Designing a small binder for the nitrite reductase small subunit

How can a binder cover greasy side chains without stranding the charges and backbone groups beside them? That is the problem posed by this site on the small subunit of NADPH nitrite reductase, where strands and loops mix all three. Every structure and binding effect described here is inferred by computation, and none has been observed.

Target sequence: MHSDQQIKHWTPVCELGEIVPNTGVAALVGDQQVAVFHVIDRSQGEPQPRVFAVGNYDPNCDAAVLSRGLVGNLGERIVVASPIYKHHFDLTTGECLEEPANSIPAWPARIADGKVWIGA

Starting binder, 76 residues: ETLTEKELEEATDILEEYYPEYIEIAKKEIEKSPILKNSFDQKFQQMLLKAFEEGKSLDEIKEEVKKFLKKPKYLQ

Here is the predicted structure of the unmutated complex.
Amino acid sequence: MHSDQQIKHWTPVCELGEIVPNTGVAALVGDQQVAVFHVIDRSQGEPQPRVFAVGNYDPNCDAAVLSRGLVGNLGERIVVASPIYKHHFDLTTGECLEEPANSIPAWPARIADGKVWIGA
Amino acid sequence: ETLTEKELEEATDILEEYYPEYIEIAKKEIEKSPILKNSFDQKFQQMLLKAFEEGKSLDEIKEEVKKFLKKPKYLQ
Repeated sequence: MHSDQQIKHWTPVCELGEIVPNTGVAALVGDQQVAVFHVIDRSQGEPQPRVFAVGNYDPNCDAAVLSRGLVGNLGERIVVASPIYKHHFDLTTGECLEEPANSIPAWPARIADGKVWIGA
Repeated sequence: ETLTEKELEEATDILEEYYPEYIEIAKKEIEKSPILKNSFDQKFQQMLLKAFEEGKSLDEIKEEVKKFLKKPKYLQ
């Protein structure tokens, strides 16, 4: 995560089980509204829980809706599709695939001690 | 397992079609916490994802969405 190479603080936001697998919730981290996703990754055989954090604000529709978007795969990318205009955001990078100028922030996220932590 | 590319397209089409009705209900189901979550949101998304996982037809999935949206019982 090149944009967060100097992580100064990890914020616990919830228990992992508070996020239904393969869905997202919105969380306040500092002054940022962050969409946090709990994804079950089966690409390596055994199911592995993974978490991702991106901005909840979708600049394409001027609304904080991405936690309500659906998670899926486009090739090797794990993405969220916005519920308004169906733009796809890469959950690792925040890149908007259809309109890169409208890409969103991505934060490091990890699972530790049964909780979801976001780095800033 | 996450949605495949085809499933993501189909599910997002359904979500987009019903989003206005969904969001009006979701706005009424607000819960204060460090998570700005809505348990209705989580239950709705789980229902939709599970219907695709179970291989239901698109017509069956739309019918489930309609039923779910008419009587949200999750906060009663």

Each candidate is made from and compared with the incumbent, the best design so far. Mutations are always in the binder, and residues belong to the binder unless marked as the target's.

1. What happens with alanine in place of Leu3, arginine in place of Glu16 and alanine in place of Gln46? Result: Predicted affinity is lower, and no reliable pose emerges. In the incumbent, Glu16 forms a salt bridge with target Lys86, Leu3 pairs backbones with target Asn73, and Gln46 rests on target Val20. Arginine could repel the lysine, though the effects cannot be separated.

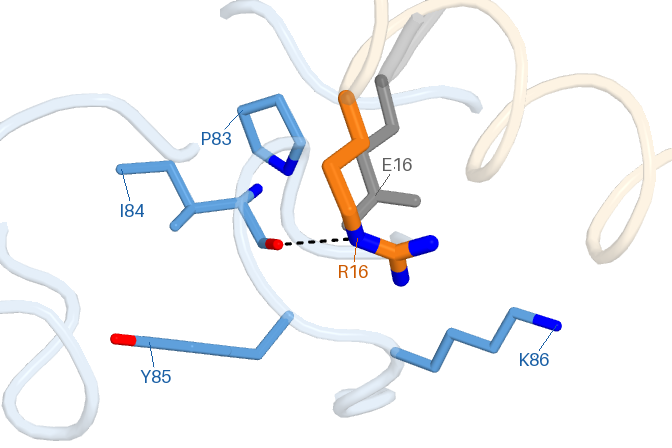
Arginine in place of Glu16 near target Tyr85 and Lys86, with the old side chain gray, the new one orange and target residues blue. Here and below, any dashes link polar atoms that lie close in one sampled model; the text counts only contacts that most of the models share.

2. How does the binder fare with proline in place of Lys32 and asparagine in place of Gln45? Result: It ranks about level, so the incumbent stays. Neither residue at loop position 32 touches the target steadily, and the shorter amide at 45 still reaches target Thr23. Tyr19 loses contact with target Arg68 at no evident net cost.

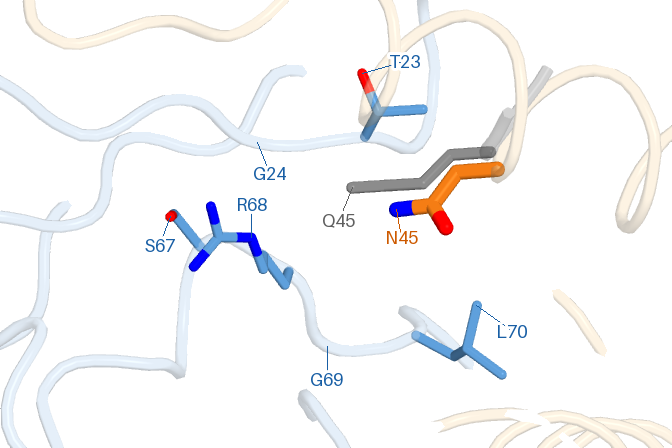
Asparagine in place of Gln45, with target Thr23, Arg68 and Leu70.

3. What about arginine in place of Glu5, isoleucine in place of Pro34 and alanine in place of Lys37? Result: Computed binding goes down, with no dependable pose. Alanine cannot reproduce the salt bridge from Lys37 to target Glu18, one possible cause. The candidate also alters Glu5, which lies against target Leu74, and Pro34, which only grazes the target.

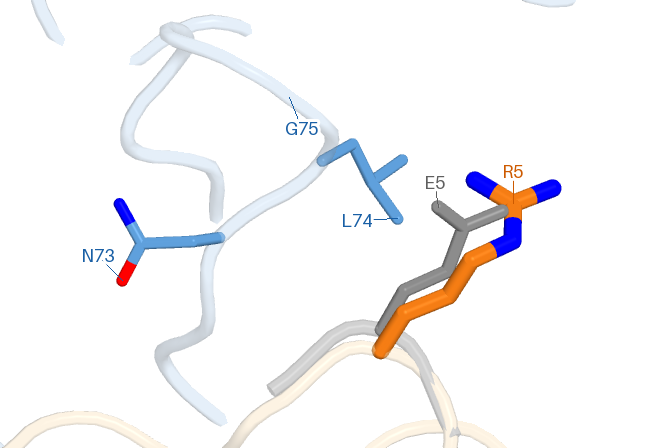
Arginine in place of Glu5, beside target Asn73 and Leu74.

4. What follows from methionine in place of Pro20, tyrosine in place of Ile23 and leucine in place of Ala26, all in the first helix? Result: Predicted affinity is much higher, and this becomes the incumbent. Met20 reaches target Ile84 and Tyr85, where proline made no steady contact. Ile23 lay against target Arg68; Tyr23 instead meets target Cys61, Ile84 and Tyr85 and hydrogen-bonds to that cysteine's backbone. Leu26 covers target Val65 and Arg68, whereas alanine only brushed the arginine. Together, the larger side chains probably bury more nonpolar surface, and removing proline may steady the helix.

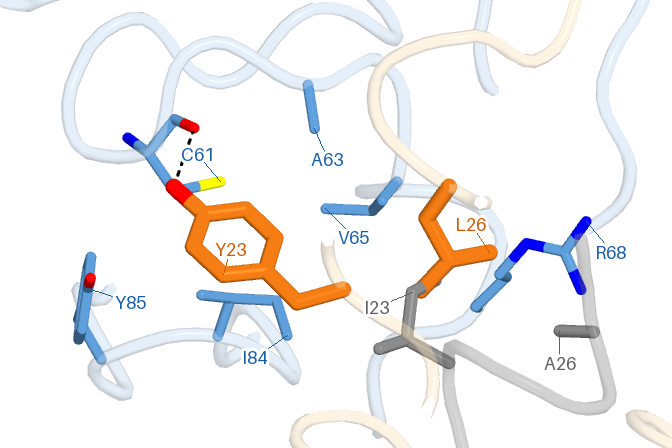
Tyrosine in place of Ile23 and leucine in place of Ala26, with target Cys61, Val65, Arg68, Ile84 and Tyr85.

5. What is the effect of valine in place of Glu1, glutamate in place of Ala11 and methionine in place of Leu36? Result: The candidate ranks far lower and lacks a trustworthy pose. Glu1 and Ala11 hardly touch the target, while Leu36 pairs backbones with target Ala26. Glutamate at 11 might bring charge too near target Leu70, but the contacts leave the cause open.

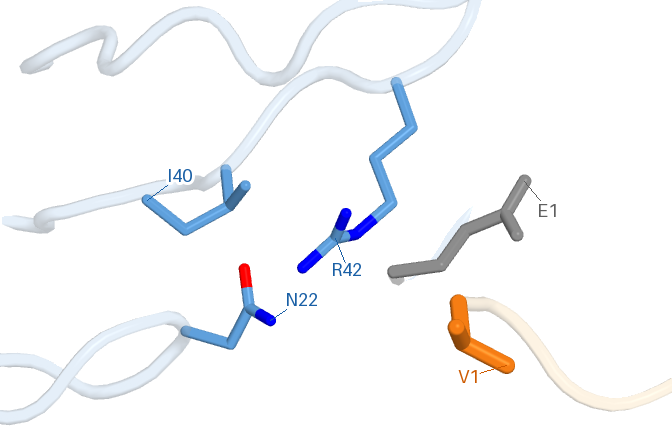
Valine in place of Glu1, overlaid on the earlier pose near target Asn22, Ile40 and Arg42.

6. How do phenylalanine in place of Leu3, glutamate in place of Lys32 and asparagine in place of Asp41 perform? Result: Computed binding goes down sharply, and the pose is uncertain. Leu3 sits against target Leu70, where a ring may fit poorly. Asparagine gives up the salt bridge from Asp41 to target Arg68, while Lys32 has little contact to lose.

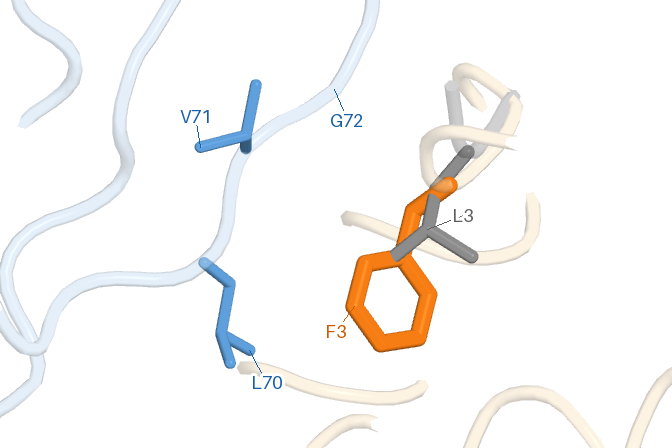
Phenylalanine in place of Leu3, beside target Leu70, Val71 and Gly72.

7. What comes of serine in place of Glu5, isoleucine in place of Ala11 and asparagine in place of Asp41? Result: Predicted affinity is about unchanged, and the incumbent remains. Ser5 keeps a backbone bond to target Asn73 but leaves target Leu74, and Ile11 gains packing on target Leu70. Asn41, in the second helix, trades the salt bridge for a hydrogen bond to the backbone of target Ser67. That bridge looks dispensable, so its loss alone is unlikely to explain candidate 6.

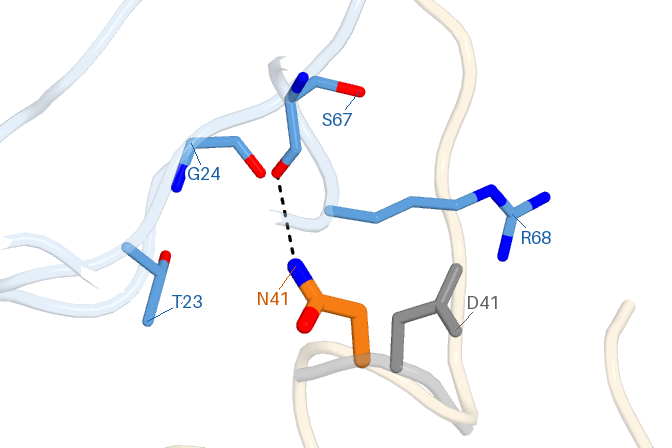
Asparagine in place of Asp41, near target Ser67 and Arg68.

8. Where do proline in place of Lys32 and serine in place of Asp41 leave the design? Result: It ranks higher and takes over as incumbent. Pro32 settles against target Gln33, while Ser41 drops the salt bridge and only skims target Ser67 and Arg68. Gln42 and Gln45 gain hydrogen bonds to target Thr23 and Gly24, respectively, although Leu36 loses its backbone bond. A stiffer loop and smaller side chain may improve the seating, but proline brought no net gain in candidate 2.

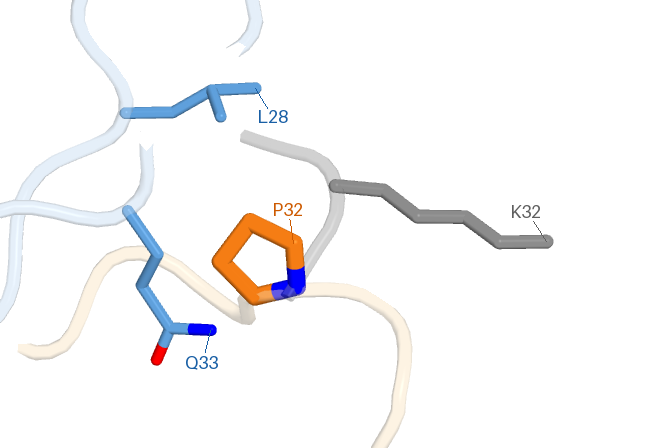
Proline in place of Lys32, near target Leu28 and Gln33.

9. What happens with leucine in place of Tyr19 and valine in place of Leu49? Result: Predicted affinity is much lower. Leu19 retains tyrosine's contacts with target Arg68 and Pro83, but Val49 scarcely reaches target Asn22 and Leu70, which leucine covered. Glu16 also loses its salt bridge to target Lys86. Either smaller side chain could be loosening the fit.

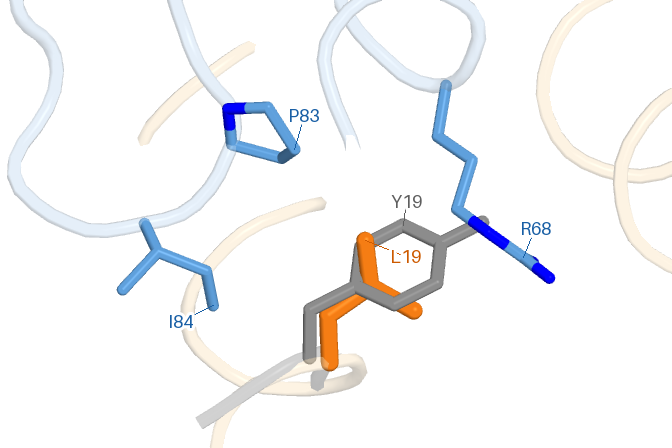
Leucine in place of Tyr19, with target Arg68, Pro83 and Ile84.

10. What about lysine in place of Glu1 and glutamate in place of Pro32? Result: Computed binding goes down steeply, with no credible pose. Lysine puts positive charge at a position near target Arg42, while glutamate removes the proline that rests on target Gln33. Repulsion or a floppier loop could be responsible.

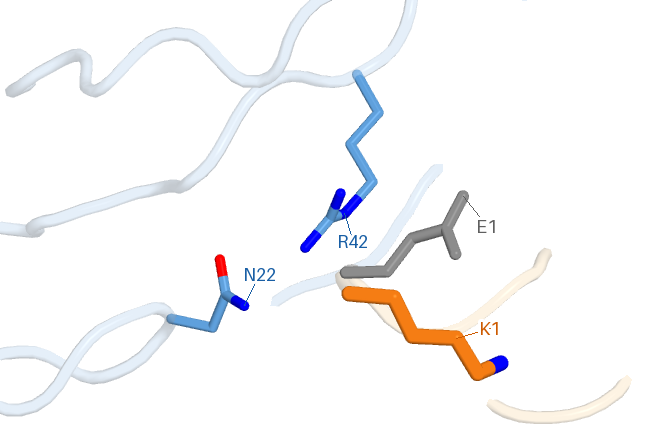
Lysine in place of Glu1, near target Asn22 and Arg42.

11. How does the design respond to phenylalanine in place of Glu29, leucine in place of Glu31 and asparagine in place of Gln45? Result: Computed binding goes up, making this the incumbent. Leu31 lies across target Ala26, Ala27, Leu28 and Gln33, where glutamate had no steady contact, and nearby Pro34 now pairs backbones with target Leu28. Phe29 surrenders a salt bridge to target Arg68 and hardly touches it. Asn45 hydrogen-bonds to the backbone of target Arg68 and Gly69, giving up glutamine's bonds to target Gly24 and Ser67. Covering the nonpolar strand plausibly helps, though no mutation is tested alone.

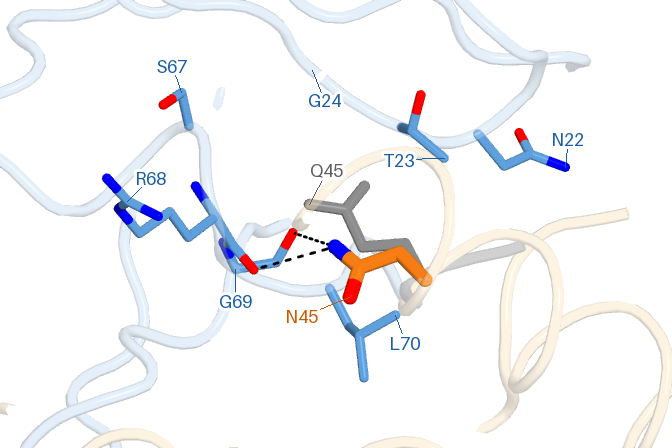
Asparagine in place of Gln45, with target Gly24, Ser67, Arg68, Gly69 and Leu70.

12. What follows from tyrosine in place of Leu3 and glutamate in place of Gln42? Result: This candidate ranks far lower, and its pose cannot be trusted. Gln42 hydrogen-bonds to the backbone of target Val20, and glutamate lacks its amide donor. A ring at position 3 may also sit badly against target Leu70.

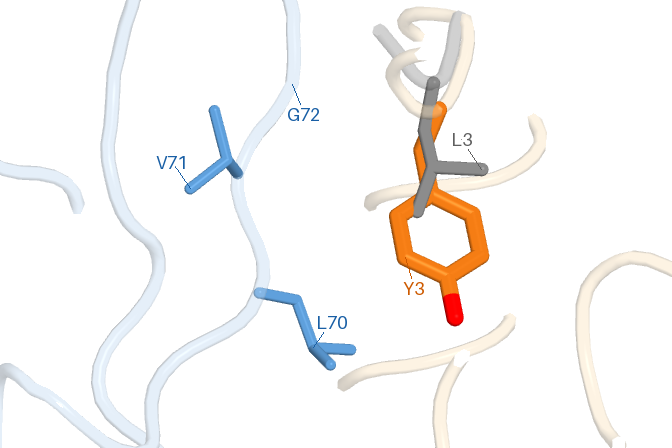
Tyrosine in place of Leu3, beside target Leu70, Val71 and Gly72.

13. What is the effect of asparagine in place of Leu3 and tryptophan in place of Ser33? Result: A much lower affinity is predicted. Asn3 loses both the packing on target Leu70 and the backbone bond to target Asn73. Trp33, despite its size, only brushes target Leu28, as serine did. The Glu16 salt bridge and some Ile35 packing also disappear, suggesting a wider disturbance.

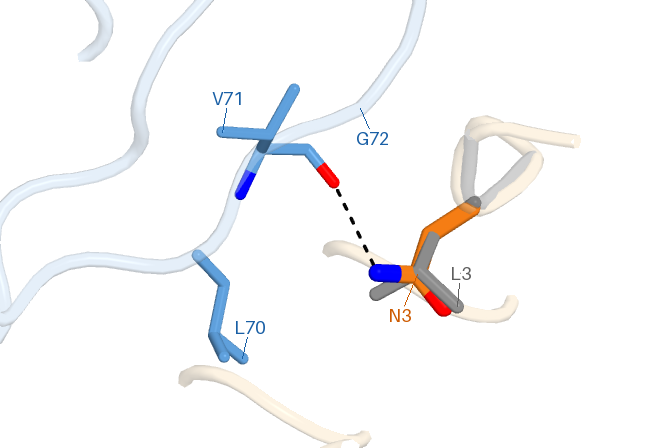
Asparagine in place of Leu3, with target Leu70, Val71 and Gly72.

14. How do arginine in place of Leu8 and phenylalanine in place of Leu31 fare? Result: Computed binding goes down heavily, leaving no reliable pose. Leu8 nestles against target Leu70, Gly72 and Ala81, an unpromising place to bury a charge. Phenylalanine may also be too bulky where Leu31 meets the target strand.

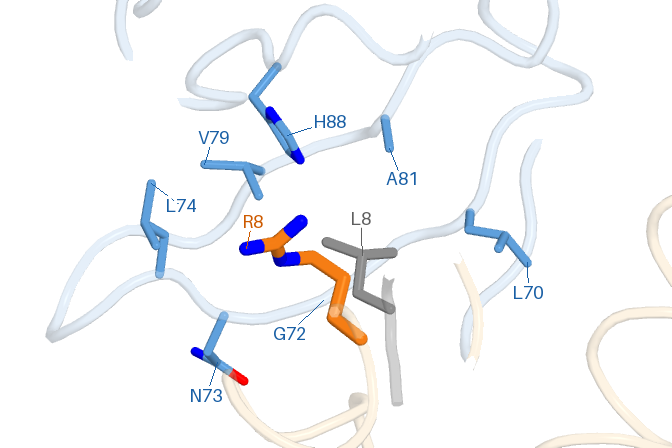
Arginine in place of Leu8, among target Leu70, Gly72 and Ala81.

15. What comes of alanine in place of Glu1 and isoleucine in place of Leu3? Result: The ranking barely moves, and the incumbent is kept. Ile3 makes no steady contact, but Ala1 shifts from target Asn22 and Arg42 to target Gly72 and Asn73, hydrogen-bonding to the latter. The terminus seems able to compensate by rearranging, so Leu3's contacts are not indispensable.

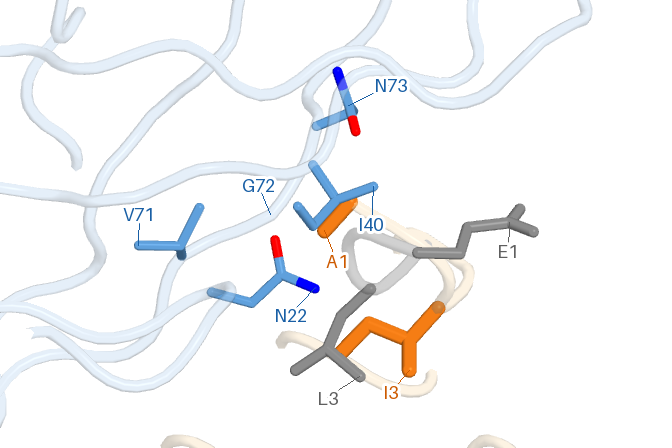
Alanine in place of Glu1 and isoleucine in place of Leu3, with target Asn22, Gly72 and Asn73.

16. What happens with serine in place of Thr12, glutamate in place of Leu36 and glycine in place of Lys37? Result: The design ranks far lower. Ser12, lacking threonine's methyl group, still touches target Lys86 but leaves target Ala81. Glu36 keeps the backbone bond to target Ala26, while Gly37 loses the salt bridge to target Glu18. Reduced packing and the loop's more negative charge may both contribute.

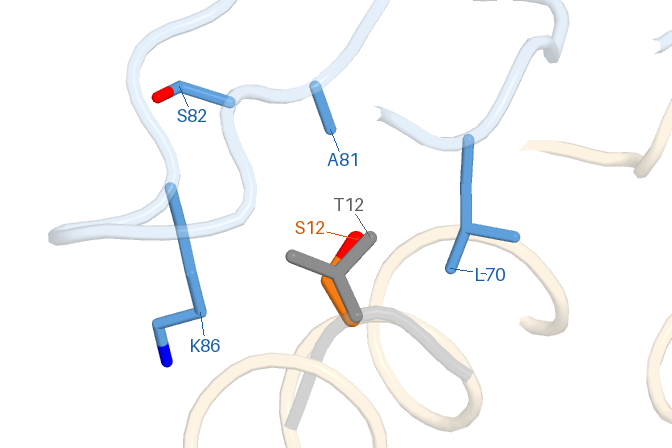
Serine in place of Thr12, near target Ala81 and Lys86.

17. What about glutamine in place of Glu1, asparagine in place of Leu15 and glutamine in place of Phe29? Result: Predicted affinity is far lower. Gln1 preserves glutamate's contacts, and Asn15 and Gln29 both gain hydrogen bonds to target Arg68. However, Asn15 loses leucine's packing on target Gly69 and Pro83, keeping only target Leu70. The new bonds apparently cannot repay the lost nonpolar burial.

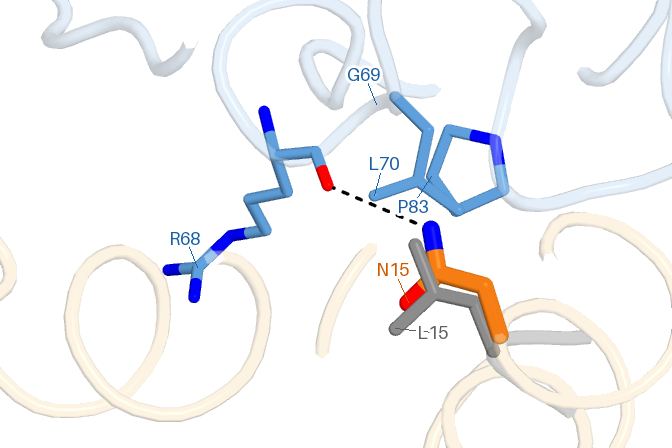
Asparagine in place of Leu15, with target Arg68, Gly69, Leu70 and Pro83.

18. How does the binder fare with glutamate in place of Leu3, isoleucine in place of Thr4 and phenylalanine in place of Leu36? Result: Computed binding goes down markedly, and no convincing pose appears. Thr4 has little contact, but Leu3 and Leu36 pair backbones with target Asn73 and Ala26, respectively. Charge near target Leu70 or extra bulk in the loop might upset those pairings.

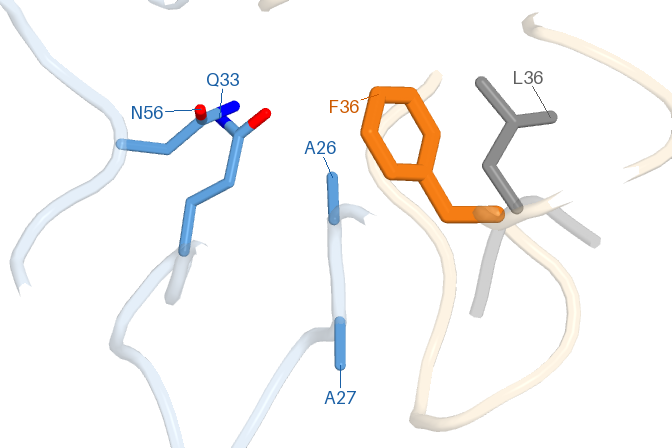
Phenylalanine in place of Leu36, near target Ala26, Ala27 and Gln33.

The best design overall is candidate 11, which carries the mutations of candidates 4, 8 and 11. It ranks far higher than the start, and its interface is predicted with confidence.

Final binder: ETLTEKELEEATDILEEYYMEYYEILKKFILPSPILKNSFSQKFNQMLLKAFEEGKSLDEIKEEVKKFLKKPKYLQ

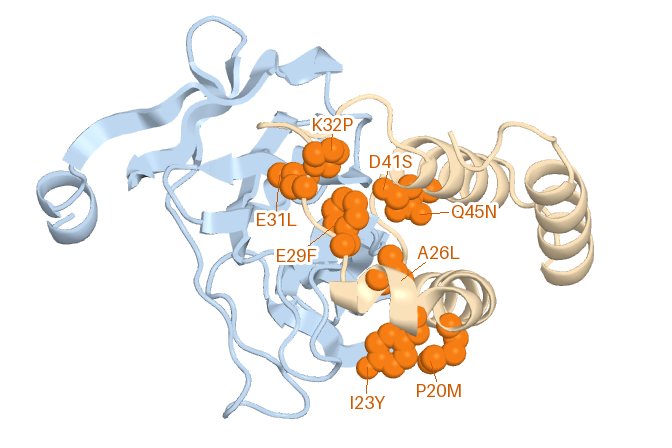
The final complex, with the target pale blue, the binder pale orange and side chains that differ from the start as orange spheres.

What does this target want from a binder? The predictions favor broad nonpolar coverage, although mutations tested in groups leave individual credit uncertain. Along the first helix, that means leucines at 8 and 15 around target Leu70, tyrosine at 19 against target Pro83, methionine at 20 and tyrosine at 23 over target Ile84 and Tyr85, and leucine at 26 on target Val65. In the loop, they favor Leu31 and Ile35 against the target's strands, with backbone pairing at 34 and 36. The second helix is best served by a small residue at 41, amides at 42 and 45 that bond to target backbone, and leucine at 49.

The favored designs keep Glu16 opposite target Lys86 and Lys37 opposite target Glu18, while salt bridges to target Arg68 appear expendable. The predictions argue against polar or charged residues at 8 and 15, aromatic or polar ones at 3, and replacing Leu36.